Designing a minibinder against the helical surface of CecR

The target is CecR, an HTH-type transcriptional dual regulator from Enterobacteriaceae. The site poses a problem of mixed chemistry: aromatic and aliphatic side chains, mostly on helices, lie close to acidic and other polar groups. A binder must cover the greasy surface while accommodating neighbors that are costly to strip of water.

Target sequence: MYLACAQWIADFIGEQFRPHAEEAERLFAQPQPDRAAIRELILRACRNMIKLLTQDDTVNLSKFISREQLSPTAAYHLVHEQVISPLHSHLTRLIAAWTGCDANDTRMILHTHALIGEILAFRLGKETILLRTGWTAFDEEKTELINQTVTCHIDLILQGLSQRSL

Starting binder, 71 residues: MDQKELKKITEKILKMLIENGGNIDKEEFKEMIKKFNKLQLIDLVLSMLQTIDDEEILDKFFDLMEYAKNQ

Computed backbone of the complex, before any changes:
């Protein structure tokens, strides 16, 4: 019952990501993948996450994930193995490829996690942002402002990591 | 399907589940949710998990979902 729901969630999230992953594999099959194309894949992954997290239809999904993060059951381990870990690893690989860093370095994994964390903050800290801005909801215009903010951070992160040792 | 219609159908399903002890006709249930996309189906399931305390009703609801999904 609860595990069947976890499987449906994993399938849904995986399907949202599959075309992006396939495009990335085609890009990495090239001898010298274009850095501009890698950057565009990073931006699209983050934009897709923001789109999913700003929809009203995902409130119950967000509650489920948050509860499982704080008190993991077999349901979380299923979702983690099938979608969360692959997505986390995938974004880490893209950032590492762009910056010339080692994707298996713990520090690179932590940088990726922090980027994911700032995106999740717009869902988990939504009320704080609405009160601070005077916004009543995340409509398309406001979601685009969030996208622009995260894009700015991505470019700062990419440049900073490419210029320094992890 | 818009959010207002989704909410009405979800509330109707909840009422029917509670009133009938989870015994809803499988084809009627399938018809009620036929226009739900995958995210809306997940949201429906999570809404019922959060709202219904009776494990027997929940078990029957999941049987209805599995029947409808396999079509």
């Amino acid at each position: 019952m609860y595990l069947a729901c976890a499987q449906w969630i994993a399938d849904f999230i995986g399907e949202q990501f599959r075309p992006h992953a396939e495009e990335a594999e085609r890009l990495f099959a090239q001898p010298q993948p274009d850095r501009a194309a890698i950057r565009e894949l990073i931006l699209r992954a983050c934009r897709n996450m923001i789109k999913l997290l700003t929809q009203d239809d995902t409130v119950n999904l967000s509650k489920f994930i948050s509860r499982e993060q704080l008190s993991p059951t077999a349901a979380y381990h299923l979702v983690h193995e099938q979608v969360i870990s692959p997505l986390h690893s995938h974004l880490t690989r893209l950032i590492a490829a762009w910056t010339g860093c080692d994707a298996n370095d713990t520090r690179m994994i932590l940088h990726t996690h922090a980027l994911i964390g700032e995106i999740l903050a717009f869902r988990l800290g939504k009320e704080t942002i609405l009160l601070r801005t005077g916004w009543t909801a995340f409509d398309e215009e406001k979601t685009e402002l969030i996208n622009q903010t995260v894009t700015c951070h991505i470019d700062l992160i990419l440049q900073g990591l490419s210029q320094r040792s992890l | 399907m818009d959010q207002k219609e989704l909410k009405k159908i979800t509330e109707k399903i909840l009422k029917m589940l509670i009133e009938n002890g989870g015994n809803i006709d499988k084809e009627e249930f399938k018809e009620m949710i036929k226009k739900f996309n995958k995210l809306q189906l997940i949201d429906l399931v999570l809404s019922m998990l959060q709202t219904i305390d009776d494990e027997e009703i929940l078990d029957k609801f999941f049987d209805l979902m599995e029947y409808a999904k396999n079509q």

All structures and binding effects described here come from computation rather than experiment.

At the start, binder helix 3 lays L39, I42, V45, L46 and L49 across a target surface that includes C5, W8, I9, F12 and F64. Binder helix 4 reaches target M1 and W8. Binder K38 forms a salt bridge with target E15, while binder Q3 and D43 hydrogen-bond to target D57 and N60, respectively. Each mutant changes the binder and is compared with the current lead, initially this design.

Mutant 1. K69→R ranks about level with the current lead. Both side chains, near the end of helix 4, pack against target W8. Each offers an aliphatic stem and a positive tip, which may make them interchangeable here. Lysine stays.

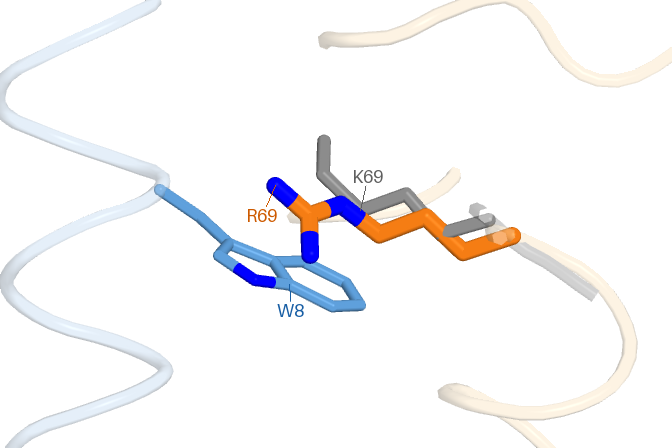
K69→R beside target W8, with the old side chain in gray, the new one in orange and target residues in blue. Here and below, any dashes link polar atoms that lie close in one sampled model; a bond that most other predictions lack is treated as absent in the text.

Mutant 2. K38→M leaves the ranking essentially unchanged. This helix 3 position gives up its salt bridge to target E15 and packs on target F12 instead. The nonpolar contact may compensate, or the ion pair may have been worth little. The mutation is not kept.

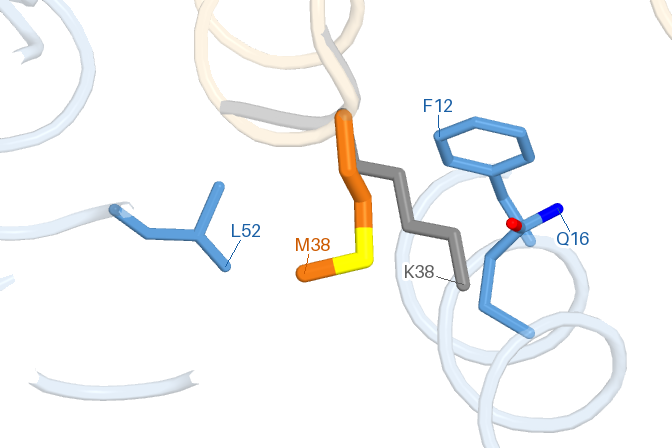
K38→M with target F12, Q16 and L52, the old binder superimposed on the new pose.

Mutant 3. L39→F is inferior by the score. Leucine on helix 3 fits against target F12, D57 and T58, whereas the phenylalanine mutant cannot be placed on the target with confidence. A rigid ring may be too bulky for this space, though no reliable contacts are available to check that. Leucine remains.

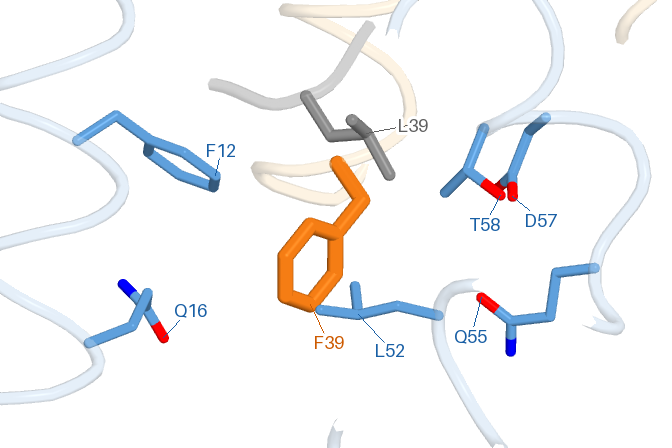
L39→F among target F12, Q16, L52, Q55, D57 and T58.

Mutant 4. L46→N ranks worse. The helix 3 leucine lies against target C5, I9, N60, L61 and F64, and with asparagine the predicted binding mode becomes uncertain. A polar amide would probably lose water in this largely hydrophobic patch without finding enough partners in return. It is discarded.

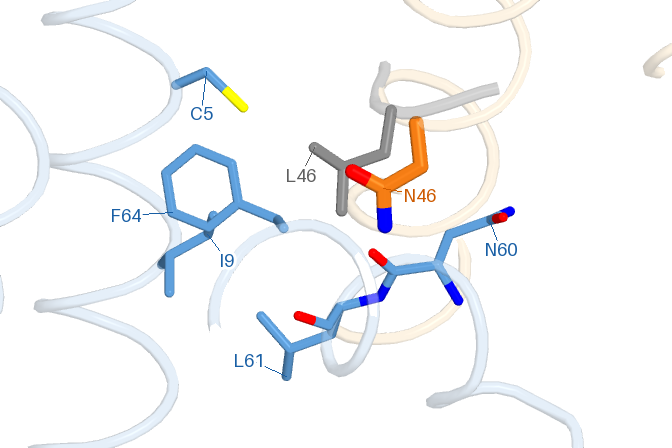
L46→N with target C5, I9, N60, L61 and F64, the mutant overlaid on the earlier design's pose.

Mutant 5. L58→Y also ranks below the current lead. The leucine, on helix 4, only grazes target M1, and the tyrosine mutant has no dependable docked arrangement. So slight a contact does not explain the loss, although the larger ring might disturb the binder's own packing. Leucine is retained.

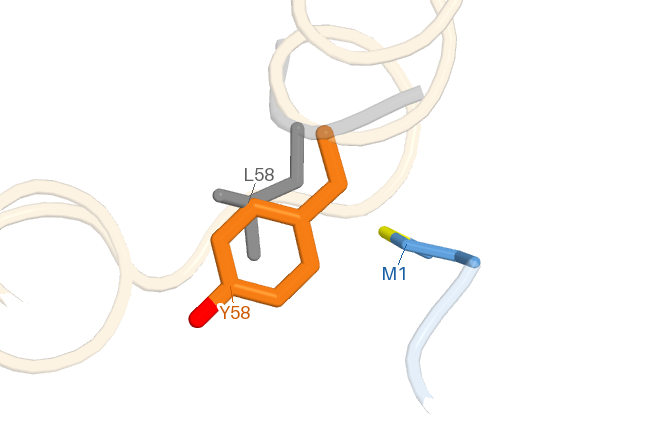
L58→Y near target M1, the mutant superimposed on the earlier design's pose.

Mutant 6. I33→V is superior by the score and becomes the current lead. Neither side chain, on helix 2, keeps any contact with the target. Elsewhere, binder E66 gains packing and a hydrogen bond with target W8, while the bridge from binder K38 to target E15 disappears. Removing a methyl group may let the helices settle differently, so any benefit seems to be indirect.

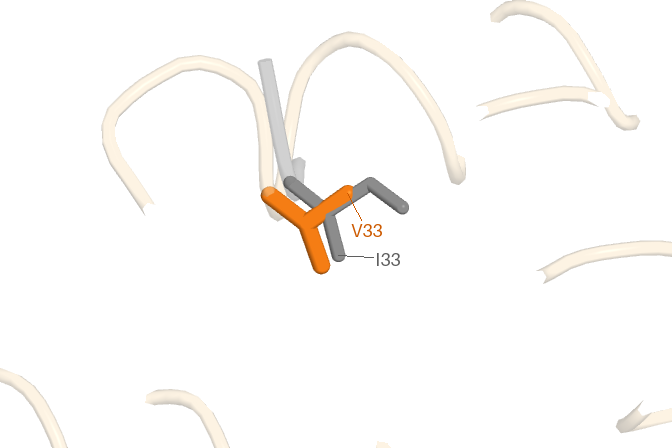
I33→V, with no target residue near enough to be drawn.

Mutant 7. D43→N/V45→M ranks far better, and both helix 3 mutations join V33 in the current lead. Aspartate 43 touched and hydrogen-bonded to target N60, whereas asparagine bonds to the backbone of target D57. A neutral amide can donate a hydrogen bond and plausibly suits this acidic neighborhood better. Methionine 45 covers target C5 and W8, as valine did, with a longer, more adaptable chain. Binder L41 now packs on target W8, and binder K69 forms a salt bridge with target D11. Binder Q3, L46 and L49 lose their contacts with target D57, L61 and M1, respectively. Because the mutations arrive together, neither can take the credit alone.

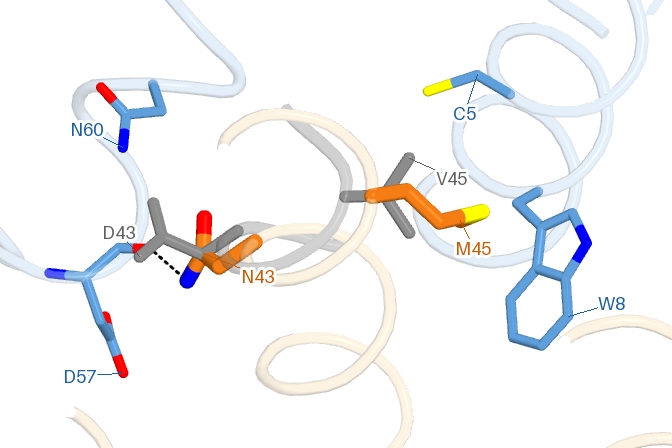
D43→N/V45→M with target C5, W8, D57 and N60.

Mutant 8. N43→E/E55→D is inferior by the score and is set aside. Glutamate 43 replaces the bond to the target D57 backbone with hydrogen bonds to target N60 and the backbone of N60 and L61, and it packs on target D57, T58 and N60. On helix 4, the shortened residue 55 loses target M1. Binder L46, L49 and E66 gain packing on target L61, M1 and W8, respectively. A richer set of contacts thus need not rank better. Returning a negative charge beside target D57 may be the cost, but this pair alone cannot show it.

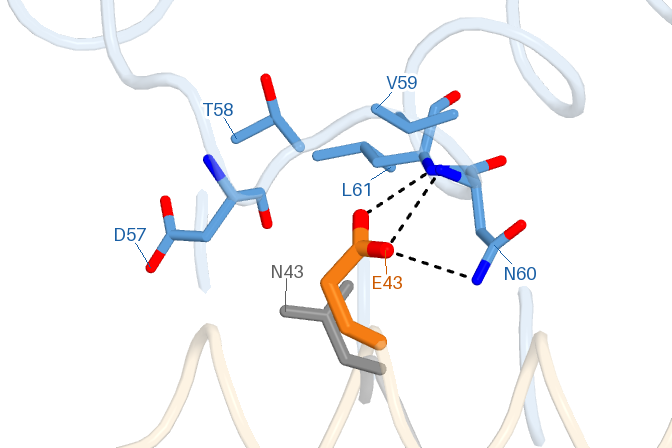
N43→E with target D57, T58, V59, N60 and L61.

Mutant 9. L41→W ranks far worse. Tryptophan on helix 3 still packs against target W8, as leucine did, but binder E66 loses its hydrogen bond to that residue and binder K69 its salt bridge to target D11. The large indole may crowd the region and displace the end of helix 4. The current lead keeps leucine.

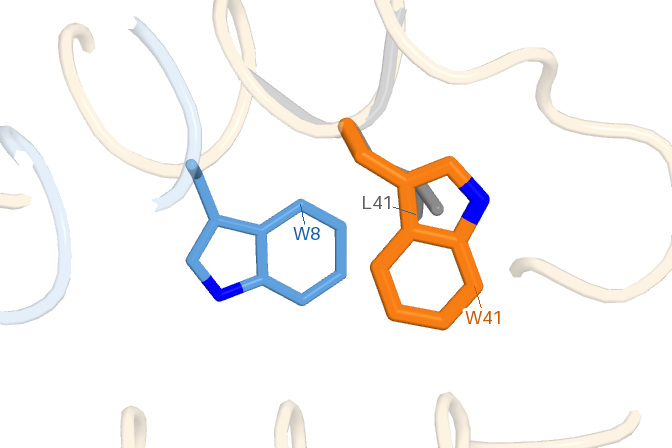
L41→W against target W8.

Mutant 10. Q3→L/L49→F ranks worse than the current lead. Position 3, on helix 1, has no lasting target contact before or after. On helix 3, residue 49 moves from target C5 to target M1 and Y2. The ring may fit less well, or the leucine at position 3 may affect the binder itself. The effects cannot be separated, and neither mutation is kept.

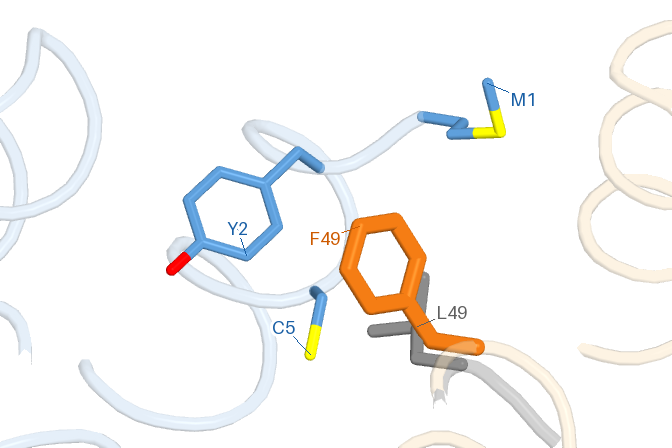
L49→F with target M1, Y2 and C5.

Mutant 11. S47→T makes no clear difference to the ranking. Although this position is on helix 3, neither serine nor threonine engages the target consistently, so the extra methyl group probably has nothing there to pack against. Serine stays.

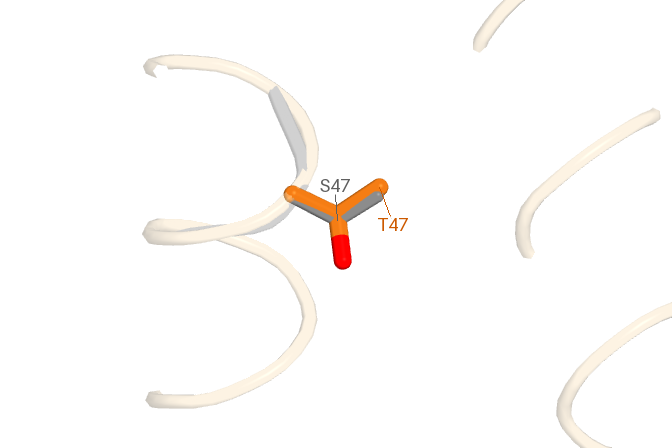
S47→T, with no target residue close enough to show.

Mutant 12. L39→K is far inferior by the score. Lysine still touches target F12 and D57 but loses T58, and it adds a hydrogen bond to target Q55 and a salt bridge to target D57. These attractive-looking bonds may not repay the cost of desolvating a charge and giving up leucine's fit. With phenylalanine also ranking worse, position 39 appears sensitive to both shape and polarity. Leucine is kept.

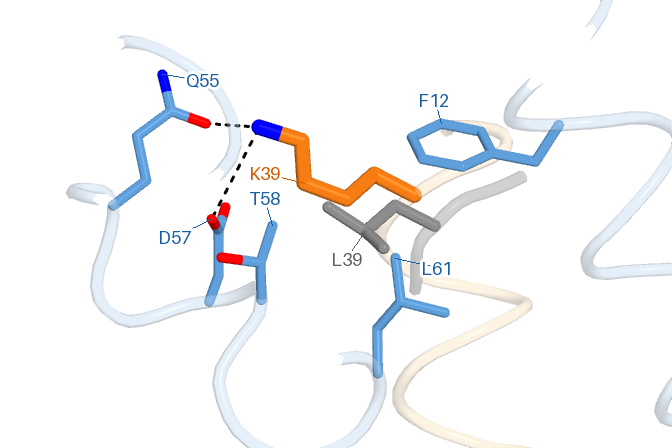
L39→K among target F12, Q55, D57, T58 and L61.

Mutant 13. K38→R/M45→I is on a par with the current lead, which stands. Lysine 38 here packs on target F12 and again shows its bridge to target E15, while arginine lacks the bridge and packs on target W8 and F12. Isoleucine 45 preserves the contacts with target C5 and W8. Unless the effects cancel, neither that salt bridge nor methionine in particular seems essential.

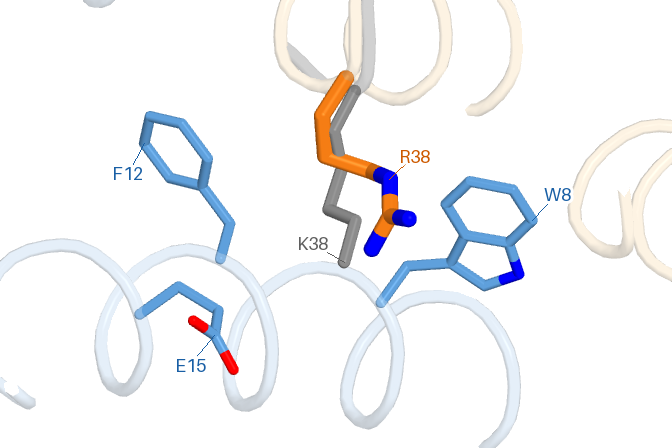
K38→R with target W8, F12 and E15.

Mutant 14. E55→D ranks about the same and is not adopted. Both acidic side chains touch target M1 in this comparison. Since the mutation is neutral alone, the loss in mutant 8 more likely comes from N43→E, supporting a neutral amide over an acid at binder position 43.

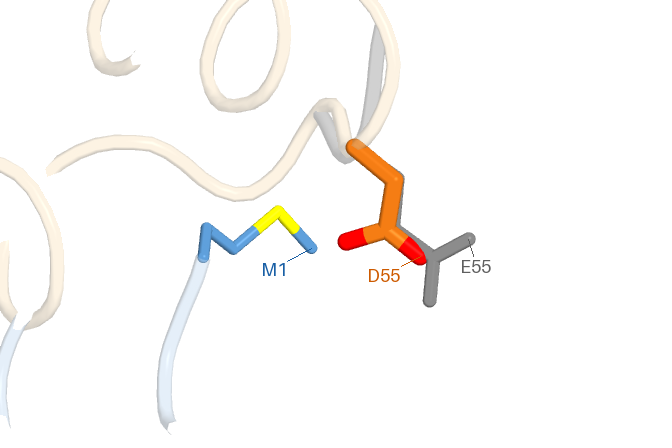
E55→D next to target M1.

Mutant 15. F62→L ranks better and is carried into the current lead. Phenylalanine on helix 4 packed on target M1, A4 and C5, while leucine keeps M1 and A4 but releases C5. Binder M45 and F61 now reach target M1, and binder E66 packs on target W8. The smaller side chain may allow its neighbors to close more snugly around the start of the target chain.

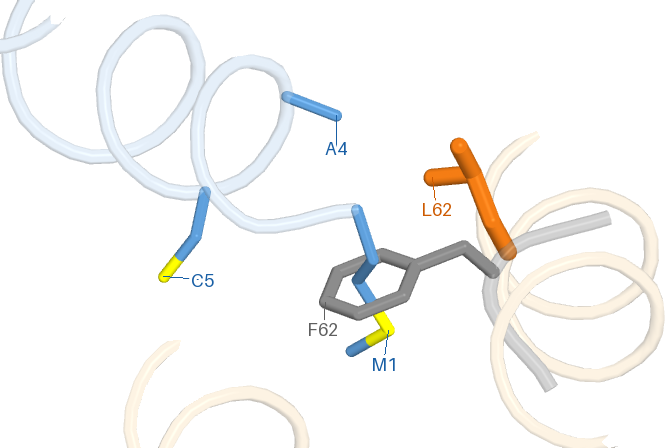
F62→L with target M1, A4 and C5.

Mutant 16. L41→M/L49→M is neither superior nor inferior by the score. Methionine 41 maintains the packing on target W8. Residue 49, which touches target Y2 in the current lead, extends to target M1 and C5 as well. Flexible aliphatic chains seem tolerated at these helix 3 positions, but the wider contact brings no evident gain. Both leucines remain.

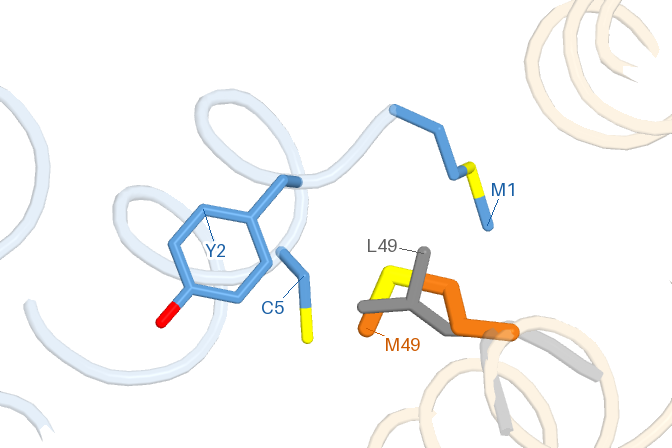
L49→M with target M1, Y2 and C5.

Mutant 17. K8→E leaves the ranking much as it was. This helix 1 position has no persistent target contact with either charge, which probably explains why the reversal matters so little. It is not carried forward.

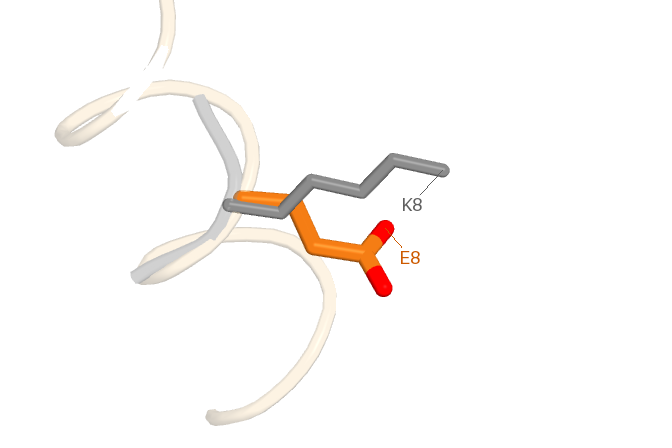
K8→E, with no target residue within drawing range.

The best design overall is mutant 15, carrying I33→V/D43→N/V45→M/F62→L. It ranks far better than the start, and its interface is predicted with confidence.

Final binder: MDQKELKKITEKILKMLIENGGNIDKEEFKEMVKKFNKLQLINLMLSMLQTIDDEEILDKFLDLMEYAKNQ

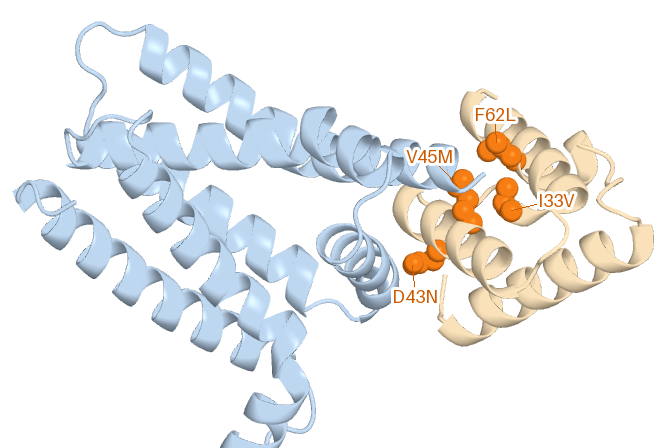
The final complex, with the target in pale blue, the binder in pale orange and the side chains that differ from the start as orange spheres.

For this target, the predictions favor a stripe of medium-sized aliphatic side chains on binder helix 3. Binder L39 fits against target F12, D57 and T58, and binder L46 against target C5, N60 and F64. Binder I42, never varied, covers target W8, I9 and F12. Leucine or methionine suits binder positions 41 and 49, and methionine or isoleucine suits 45, although those alternatives were tested only in pairs. At the polar edge, the predictions favor neutral asparagine at binder position 43, bonded to the target D57 backbone.

On helix 4, leucine is preferred at binder positions 58 and 62, near target M1. Binder M65, E66 and K69 gather around target W8, with E66 supplying a hydrogen bond and K69 a salt bridge to target D11. Away from the interface, valine is favored over isoleucine at binder position 33, while the bridge to target E15 appears dispensable.

The predictions argue against aromatic rings at binder positions 39, 41, 58 and 62, and possibly 49. They also disfavor lysine at 39, a polar amide at 46 and, probably, an acid at 43, even where a substitution adds hydrogen bonds or a salt bridge.